Mutating an antibody against an archaeal Trm112 family protein

The target is a Trm112 family protein from a Nitrosopumilales archaeon: MRRSMLDILACPIDKYYPLELIEIDTAEDKIIKENVIKEGILFCSQCSRFYPIIEEIPVMLPDELRDKEKDIQFLQKWQEKIPSKIIKNGNPWHL

The starting antibody Fv, with its heavy and light chains each numbered sequentially, is: VH: EVQLVESGGGLVQPGGSLRLSCAASGFTFSTDGMTWVRQAPGKGLEWVSYIQFDGDLTYYADSVKGRFTISRDNSKNTLYLQMNSLRAEDTAVYYCARRVYRSGLPSKYVWGQGTLVTVSS VL: DIQMTQSPSSLSASVGDRVTITCQASQDVNKYLNWYQQKPGKAPKLLIYDASKLATGVPSRFSGSGSGTDFTFTISSLQPEDIATYYCQQTFKFPRTFGQGTKVEIK

Predicted starting complex, target first:
Amino acid sequence: MRRSMLDILACPIDKYYPLELIEIDTAEDKIIKENVIKEGILFCSQCSRFYPIIEEIPVMLPDELRDKEKDIQFLQKWQEKIPSKIIKNGNPWHL
Amino acid sequence: EVQLVESGGGLVQPGGSLRLSCAASGFTFSTDGMTWVRQAPGKGLEWVSYIQFDGDLTYYADSVKGRFTISRDNSKNTLYLQMNSLRAEDTAVYYCARRVYRSGLPSKYVWGQGTLVTVSS
Amino acid sequence: DIQMTQSPSSLSASVGDRVTITCQASQDVNKYLNWYQQKPGKAPKLLIYDASKLATGVPSRFSGSGSGTDFTFTISSLQPEDIATYYCQQTFKFPRTFGQGTKVEIK
């Protein structure tokens, strides 16, 4: 995900803007000379939902289309880099 | 140069208390989770406790829950382990450790040299 | 808690031999398994992370494989400096438990 996309993204559930970006793994795209978030989280401070960024792609889906097992594995993989509020109390599920 | 230096070990009687410190340098301490691992003389490694980079999330091994408290002071780049109600089985070398993890780069795990805690009558 | 079981507890091999150590998790840990080398009186050293990836500066004779519950650590050609105790550790869930260790000696 390009960092600039944060300016246009809102929570898909409650439309809250702006989302909080948690950068976990970033790289420079040498062609566009911009940092790209490879792994991270978009977090809605209003509803406490987190949306993983996996391989540069934000997973911004309603709860019923989310994959709980994959989301839990993502949280476990990156637990040491994720704010405690998301690990403990994030929606739709947490560790 | 990343360094972790443990201190505060020593001889203590059963039921006593000690506070271990781990001084960190050469990295941004406030962005990393920190771990205590111990090793009893002649025995294997035992995971003891973990604290999140923001200090708000802690985990403990069952063997130390209610007796040990992990904490950190990010302004002093220091990790602590408060050990209360010490038992003979807590006798070990105590290591602090941190993981450096970035996707696409080799992971690095940094350990201190350890501090010895001896619990004996 | 996830129990980690290493086999064997100890082994003795000749220089140049292929050495294999196994680690079994009581629950699925995906690929989140590390291997450490510890020499007497020293802190552990990370050799393998995420089941199969070499840590910085680790010789290529060391390797790891596996996923889920069954993991293997291999030294392709044992060297005298490889005398140590080796530990697996799962890094999937807290507590991040270690195996009991495998002591490797030269005949």

All the structures here are computed, and every effect on binding is judged from those predicted complexes, with nothing measured in the lab.

The first candidate mutates heavy Gln52 to Arg, which is predicted to diminish binding. In the starting design, this CDR-H2 glutamine hydrogen bonds to the backbone of target Gln79 and Ile82 and rests against target Glu80. An arginine near a glutamate might sound attractive, but the mutant cannot be placed on the target with confidence, so its contacts are unknown. One possibility is that arginine is too long for a position so close to the target's backbone. The starting design remains the parent sequence, the one on which the next mutation is made.

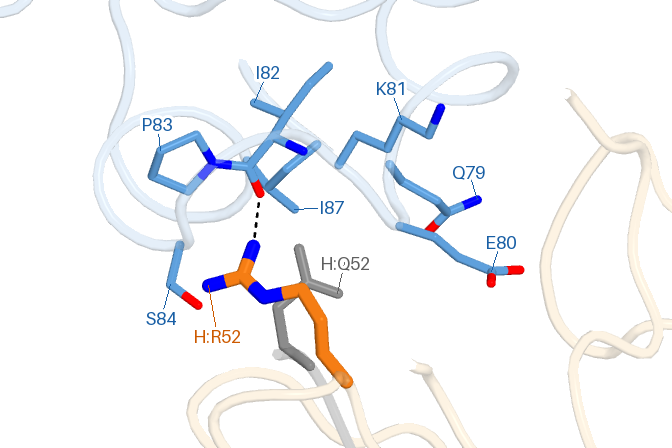
Heavy Gln52 to Arg near target Gln79, Glu80 and Ile82, with the old side chain in gray, the new one in orange and target residues in blue. Dashes in these pictures mark polar contacts in a single prediction; the discussion ignores those that don't recur across predictions.

Changing heavy Tyr101 to Glu, in CDR-H3, is predicted to be harmful. The tyrosine lies against Trp78 in a target helix, pairing one aromatic side chain with another. With glutamate there, the modelled complex has no reliable arrangement. A flexible, charged side chain is probably a poor substitute for a flat ring beside tryptophan, since it offers less nonpolar surface and is costly to pull out of water. Tyrosine stays for now.

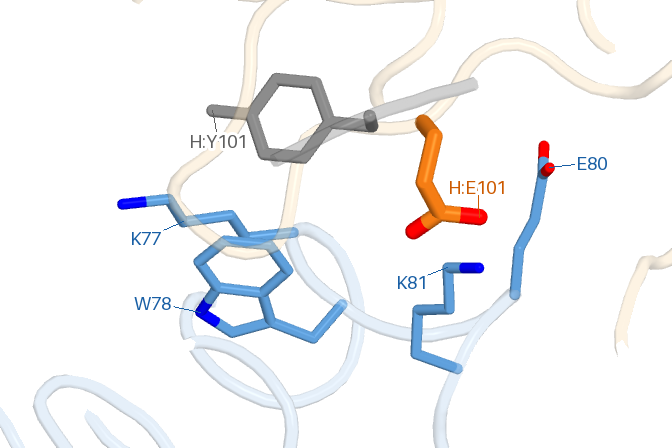
Heavy Tyr101 to Glu, laid onto the parent's pose, with target Lys77, Trp78, Glu80 and Lys81.

With heavy Tyr59 mutated to Lys, predicted binding is reduced. This CDR-H2 tyrosine makes a hydrogen bond to target Gln79. Lysine can donate hydrogen bonds too, but it carries a charge at the end of a floppy chain, whereas tyrosine holds its hydroxyl out on a rigid ring. That difference may matter, although the mutant's placement is too uncertain to show it. The mutation is dropped.

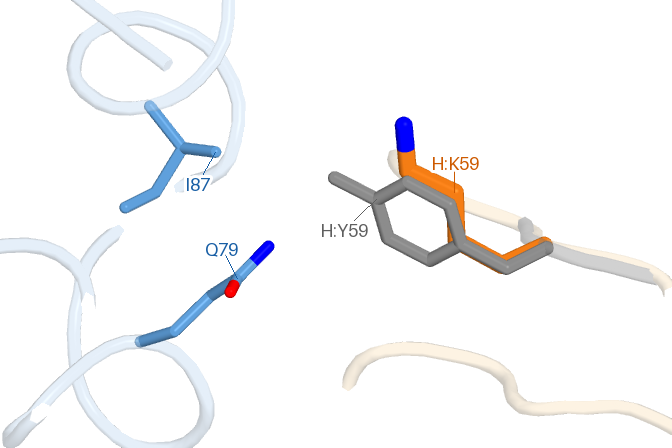
Heavy Tyr59 to Lys, overlaid on the parent's pose, beside target Gln79 and Ile87.

Mutating the same heavy Tyr59 to Gly is also predicted to diminish binding. Glycine has no side chain with which to reach target Gln79, and it makes the antibody backbone more flexible. Again, no dependable binding mode emerges. Since removing the side chain hurts as well, the trouble with lysine is unlikely to be only its charge, and the tyrosine itself seems to contribute. The parent sequence keeps it.

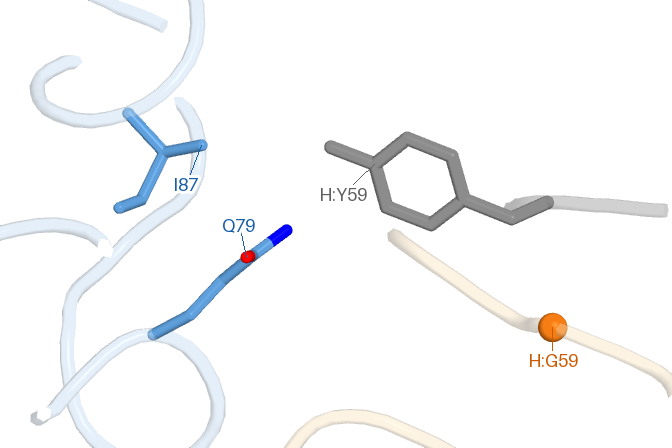
Heavy Tyr59 to Gly, shown with target Gln79 and Ile87.

Heavy Asp32 to Thr, in CDR-H1, is predicted to be harmless, with no real gain either. The aspartate forms a salt bridge with target Lys81, while the neutral threonine makes no consistent contact with the target. Heavy Leu57 also loses its contact with target Lys88. Salt bridges near water often contribute less than their appearance suggests, because both partners are well solvated when apart, and that may be the case here. With nothing gained, the parent sequence retains Asp32.

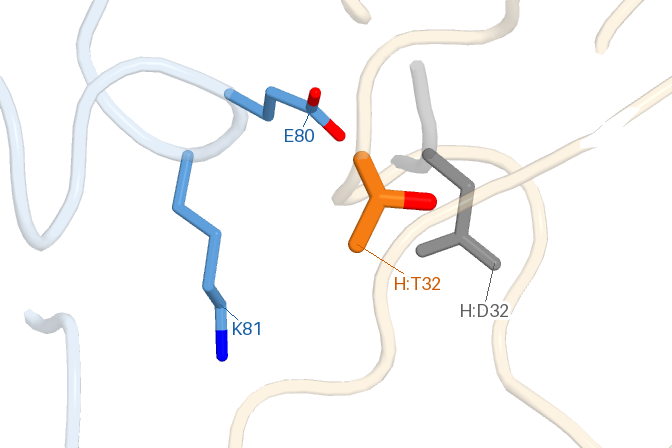
Heavy Asp32 to Thr next to target Glu80 and Lys81.

Heavy Tyr101 to Trp is predicted to boost binding. Tryptophan preserves the tyrosine's contact with target Trp78 and also packs against target Lys81. Lysine has a long hydrocarbon stem beneath its charged tip, and a broad indole ring is a good partner for it. Taken with the glutamate result, this suggests that position 101 is valued for its aromatic surface. Trp101 becomes part of the parent sequence.

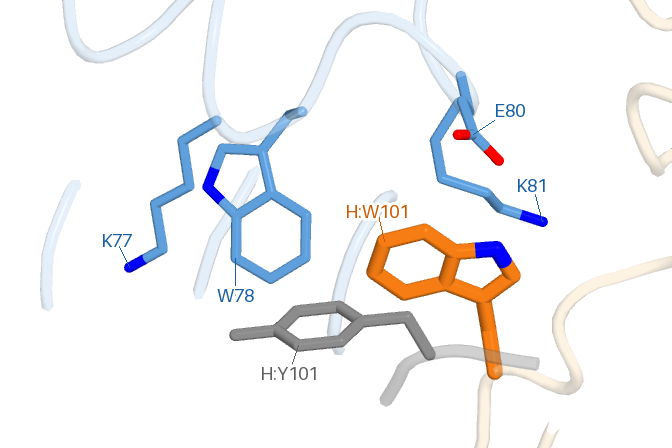
Heavy Tyr101 to Trp among target Lys77, Trp78, Glu80 and Lys81.

When heavy Gln52 is mutated to His, predicted binding is improved. Histidine keeps the hydrogen bond to the backbone of target Ile82 and the packing against target Glu80. It gives up the bond to the backbone of target Gln79, but now lies against target Ser84 as well. A compact ring that can both hydrogen bond and pack appears to suit this spot better than glutamine or the much longer arginine. His52 is carried forward alongside Trp101.

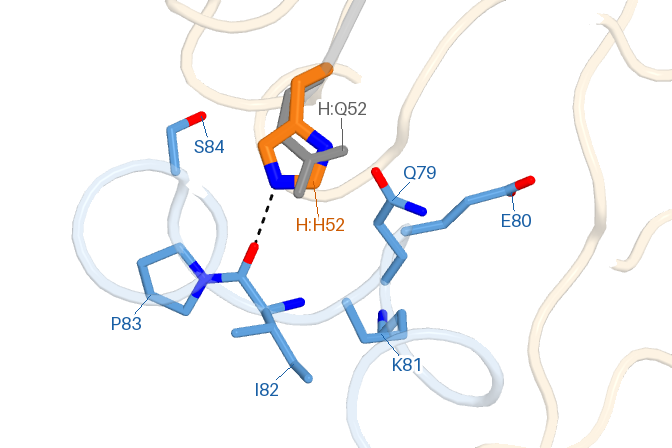
Heavy Gln52 to His, with the target stretch from Gln79 to Ser84.

The next candidate takes heavy Asp56 to Ser, and predicted binding is sharply reduced. In the parent sequence, this CDR-H2 residue uses its backbone to hydrogen bond with target Lys88. The serine bonds to target Ser84 instead, and the neighboring contacts shift. Heavy Leu57 now touches Ser84, while heavy His52 loses its packing there, heavy Phe53 loses target Ile82, and heavy Asp54 no longer bonds to the Ser84 backbone. The aspartate may therefore help hold the loop in register, even though its own contact runs through the main chain. It stays in place.

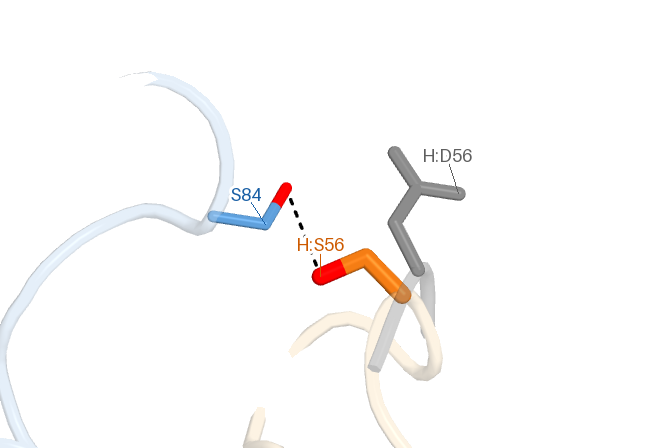
Heavy Asp56 to Ser beside target Ser84.

Heavy Leu57 to Tyr is predicted to be very harmful. The leucine, also in CDR-H2, nestles against Ile87 and Lys88 on a target helix. Tyrosine keeps those contacts and adds target Ser84, so the contacts alone do not explain the drop. Perhaps its long, rigid ring fits the helix less comfortably than a branched aliphatic group. Touching more of the target is no guarantee of a better prediction, and Leu57 is retained.

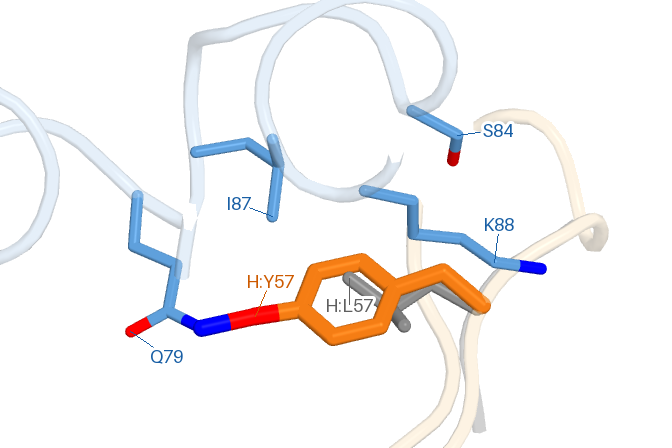
Heavy Leu57 to Tyr with target Gln79, Ser84, Ile87 and Lys88.

Replacing heavy Tyr59 with Asp is predicted to diminish binding. The hydrogen bond to target Gln79 disappears, and the short aspartate finds no lasting contact of its own. Light Arg96 gains some packing against target Glu80, but this does not make up the difference. A positive side chain, a negative one and none at all have now fared worse here, which points to a need for tyrosine's reach and shape. The parent sequence is unchanged.

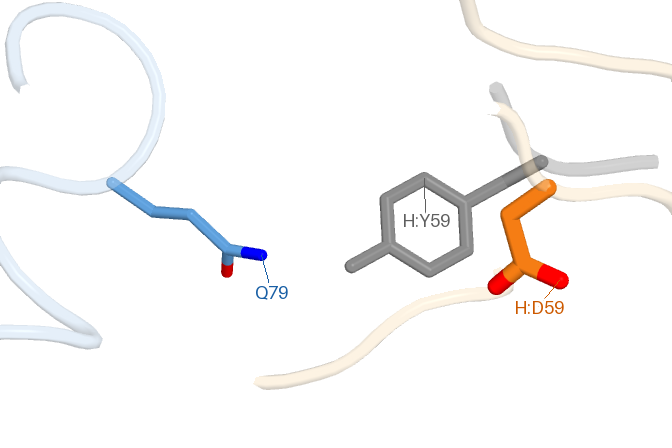
Heavy Tyr59 to Asp near target Gln79.

A mutation of heavy Phe53 to Val is predicted to diminish binding greatly. The CDR-H2 phenylalanine spreads across target Lys81, Ile82 and Pro83, where a helix gives way to a short loop. Valine only grazes target Glu80. Heavy His52 picks up contacts with target Pro83 and the Gln79 backbone, but heavy Asp56 loses its bond to target Lys88, and heavy Asp32 ends up near the like charge of Glu80. Valine is hydrophobic but seems too small to cover this patch, which may let the antibody settle in a poorer position. It is not adopted.

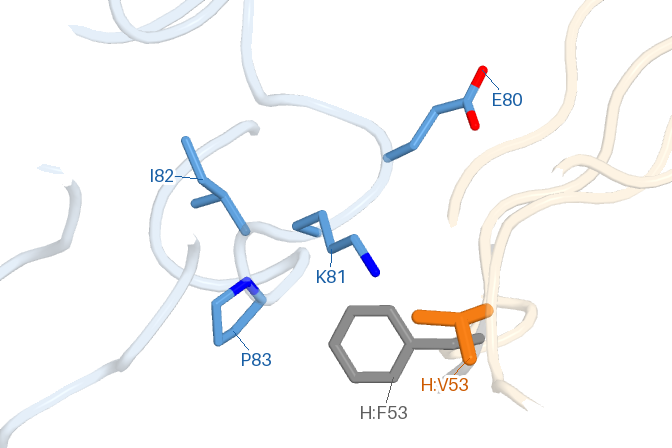
Heavy Phe53 to Val, shown with target Glu80, Lys81, Ile82 and Pro83.

For heavy Asp54 to Ser, predicted binding is reduced. The CDR-H2 aspartate hydrogen bonds to both the side chain and the backbone of target Ser84, and serine keeps only the side-chain bond. Around it, heavy Asp56 gains a bond to Ser84 and heavy His52 gains contacts with target Pro83 and the Gln79 backbone, while heavy Phe53 slips off Pro83. A carboxylate is well suited to accepting hydrogen bonds from a hydroxyl and a backbone amide at once, and a lone serine hydroxyl probably cannot match that grip. Asp54 remains.

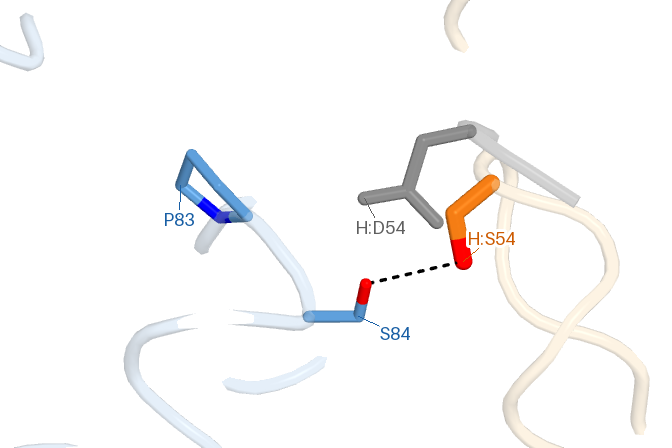
Heavy Asp54 to Ser beside target Pro83 and Ser84.

Mutating heavy Phe53 to Trp is predicted to be helpful. The tryptophan still packs against target Pro83, and although it gives up phenylalanine's contacts with target Lys81 and Ile82, it adds a hydrogen bond to the backbone of target Glu80. Over in CDR-H3, heavy Ser103 gains packing against target Asp25. Aromatic rings sit well on proline, and indole has an NH donor that phenylalanine and valine lack, so the combination is a plausible source of the gain. Trp53 joins His52 and Trp101 in the parent sequence.

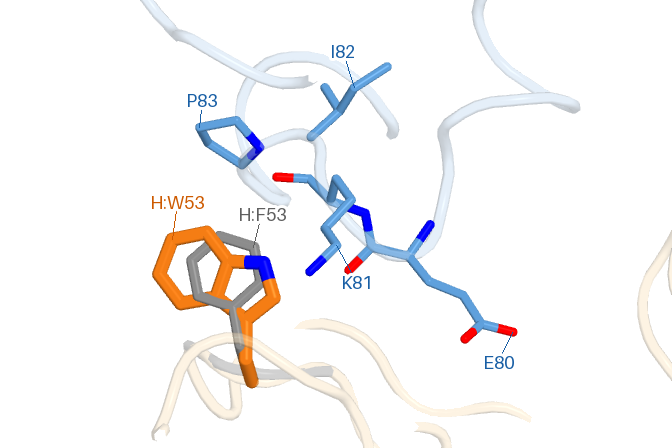
Heavy Phe53 to Trp against target Glu80, Lys81, Ile82 and Pro83.

Heavy His52 to Asn is predicted to be strongly harmful. The histidine packs against target Glu80 and Ser84 while bonding to the backbone of target Ile82, and with asparagine the complex can no longer be modelled with confidence. Asparagine can often mimic one of histidine's hydrogen bonds, but it has less reach and no ring. With arginine also disfavored and glutamine workable, the position appears to need a polar side chain of just the right length. His52 is kept.

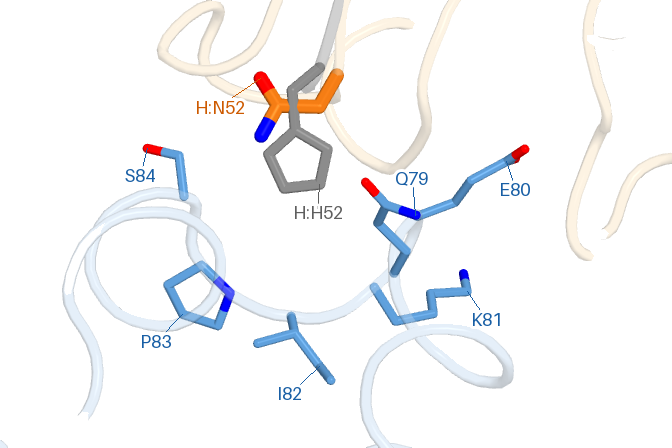
Heavy His52 to Asn, superimposed on the parent's pose, with target Gln79 through Ser84.

Light Phe92 to Tyr, in CDR-L3, is predicted to boost binding. In the parent sequence the phenylalanine rests on Gln76 in a target helix, and the tyrosine does the same, so the contacts offer no clear reason for the improvement. The added hydroxyl may simply make the ring more comfortable on a polar surface, though no new hydrogen bond to the target appears. Tyr92 enters the parent sequence.

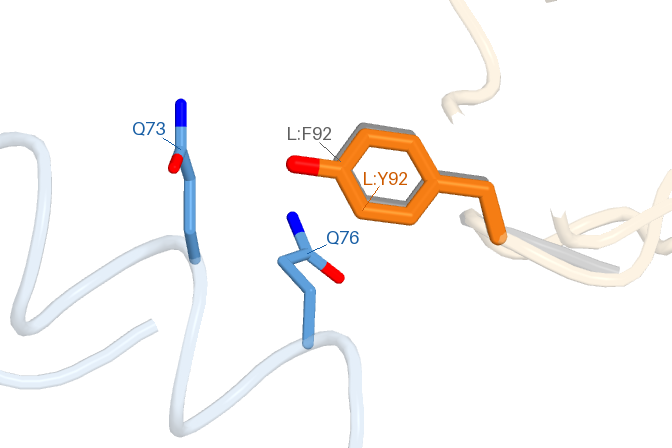
Light Phe92 to Tyr near target Gln73 and Gln76.

With heavy Ser107 changed to Asp, predicted binding is essentially unchanged. This position belongs to CDR-H3, but neither serine nor aspartate makes a persistent contact with the target. The new negative charge presumably lies too far from the interface to matter. The parent sequence keeps its serine.

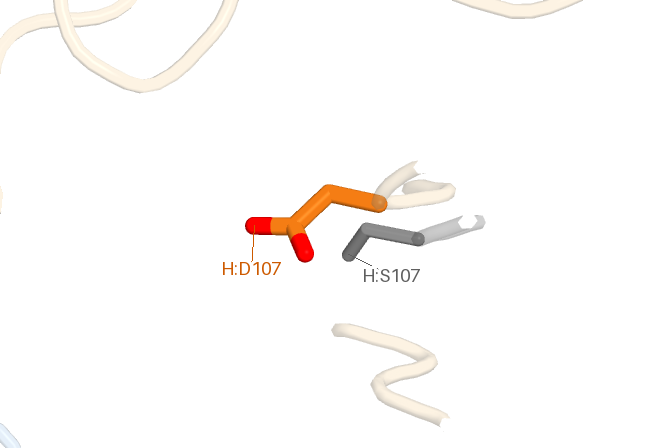
Heavy Ser107 to Asp, with no target residue close enough to be drawn.

The best design overall combines heavy Gln52 to His, heavy Phe53 to Trp, heavy Tyr101 to Trp and light Phe92 to Tyr. Its predicted binding is greatly improved over the starting design, although the modelled interface is only moderately confident.

Its sequence is: VH: EVQLVESGGGLVQPGGSLRLSCAASGFTFSTDGMTWVRQAPGKGLEWVSYIHWDGDLTYYADSVKGRFTISRDNSKNTLYLQMNSLRAEDTAVYYCARRVWRSGLPSKYVWGQGTLVTVSS VL: DIQMTQSPSSLSASVGDRVTITCQASQDVNKYLNWYQQKPGKAPKLLIYDASKLATGVPSRFSGSGSGTDFTFTISSLQPEDIATYYCQQTYKFPRTFGQGTKVEIK

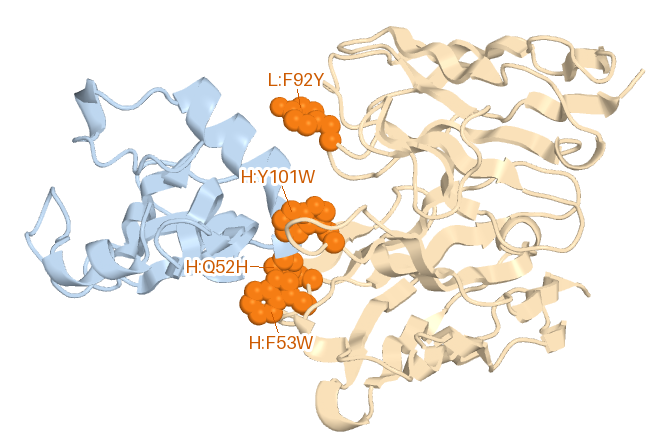
The whole final complex, with the target in pale blue, the antibody in pale orange and the side chains that differ from the start as orange spheres.

For this target, the predictions favor an antibody that covers the largely helical stretch from target Gln76 to Lys88 with aromatic rings and well-placed hydrogen bonds. Tryptophan is preferred at heavy 53, where it meets target Pro83 and the Glu80 backbone. It is also preferred at heavy 101, where in the final model it lies against target Trp78 and Lys81 and reaches Ile24 and Asp25 on a neighboring strand. Tyrosine is favored at heavy 59, facing target Gln79, and at light 92, on target Gln76.

The rest of CDR-H2 appears to need an exact fit: histidine at heavy 52 for the target's Ile82 backbone, aspartates at heavy 54 and 56 by target Ser84 and Lys88, and leucine at heavy 57 against target Ile87 and Lys88. The final model also has a salt bridge from light Arg96 to target Glu80 and hydrogen bonds from heavy Ser103 to target Asp25 and Thr26, though no candidate tests these positions. Heavy 32 and 107 tolerate the substitutions tried.

The predictions argue against trading the rings at heavy 53, 59 and 101 for small or charged side chains, putting arginine or asparagine at heavy 52, shortening either CDR-H2 aspartate to serine, or enlarging heavy Leu57 to tyrosine. Extra bulk is favored where it extends an aromatic contact that is already in place.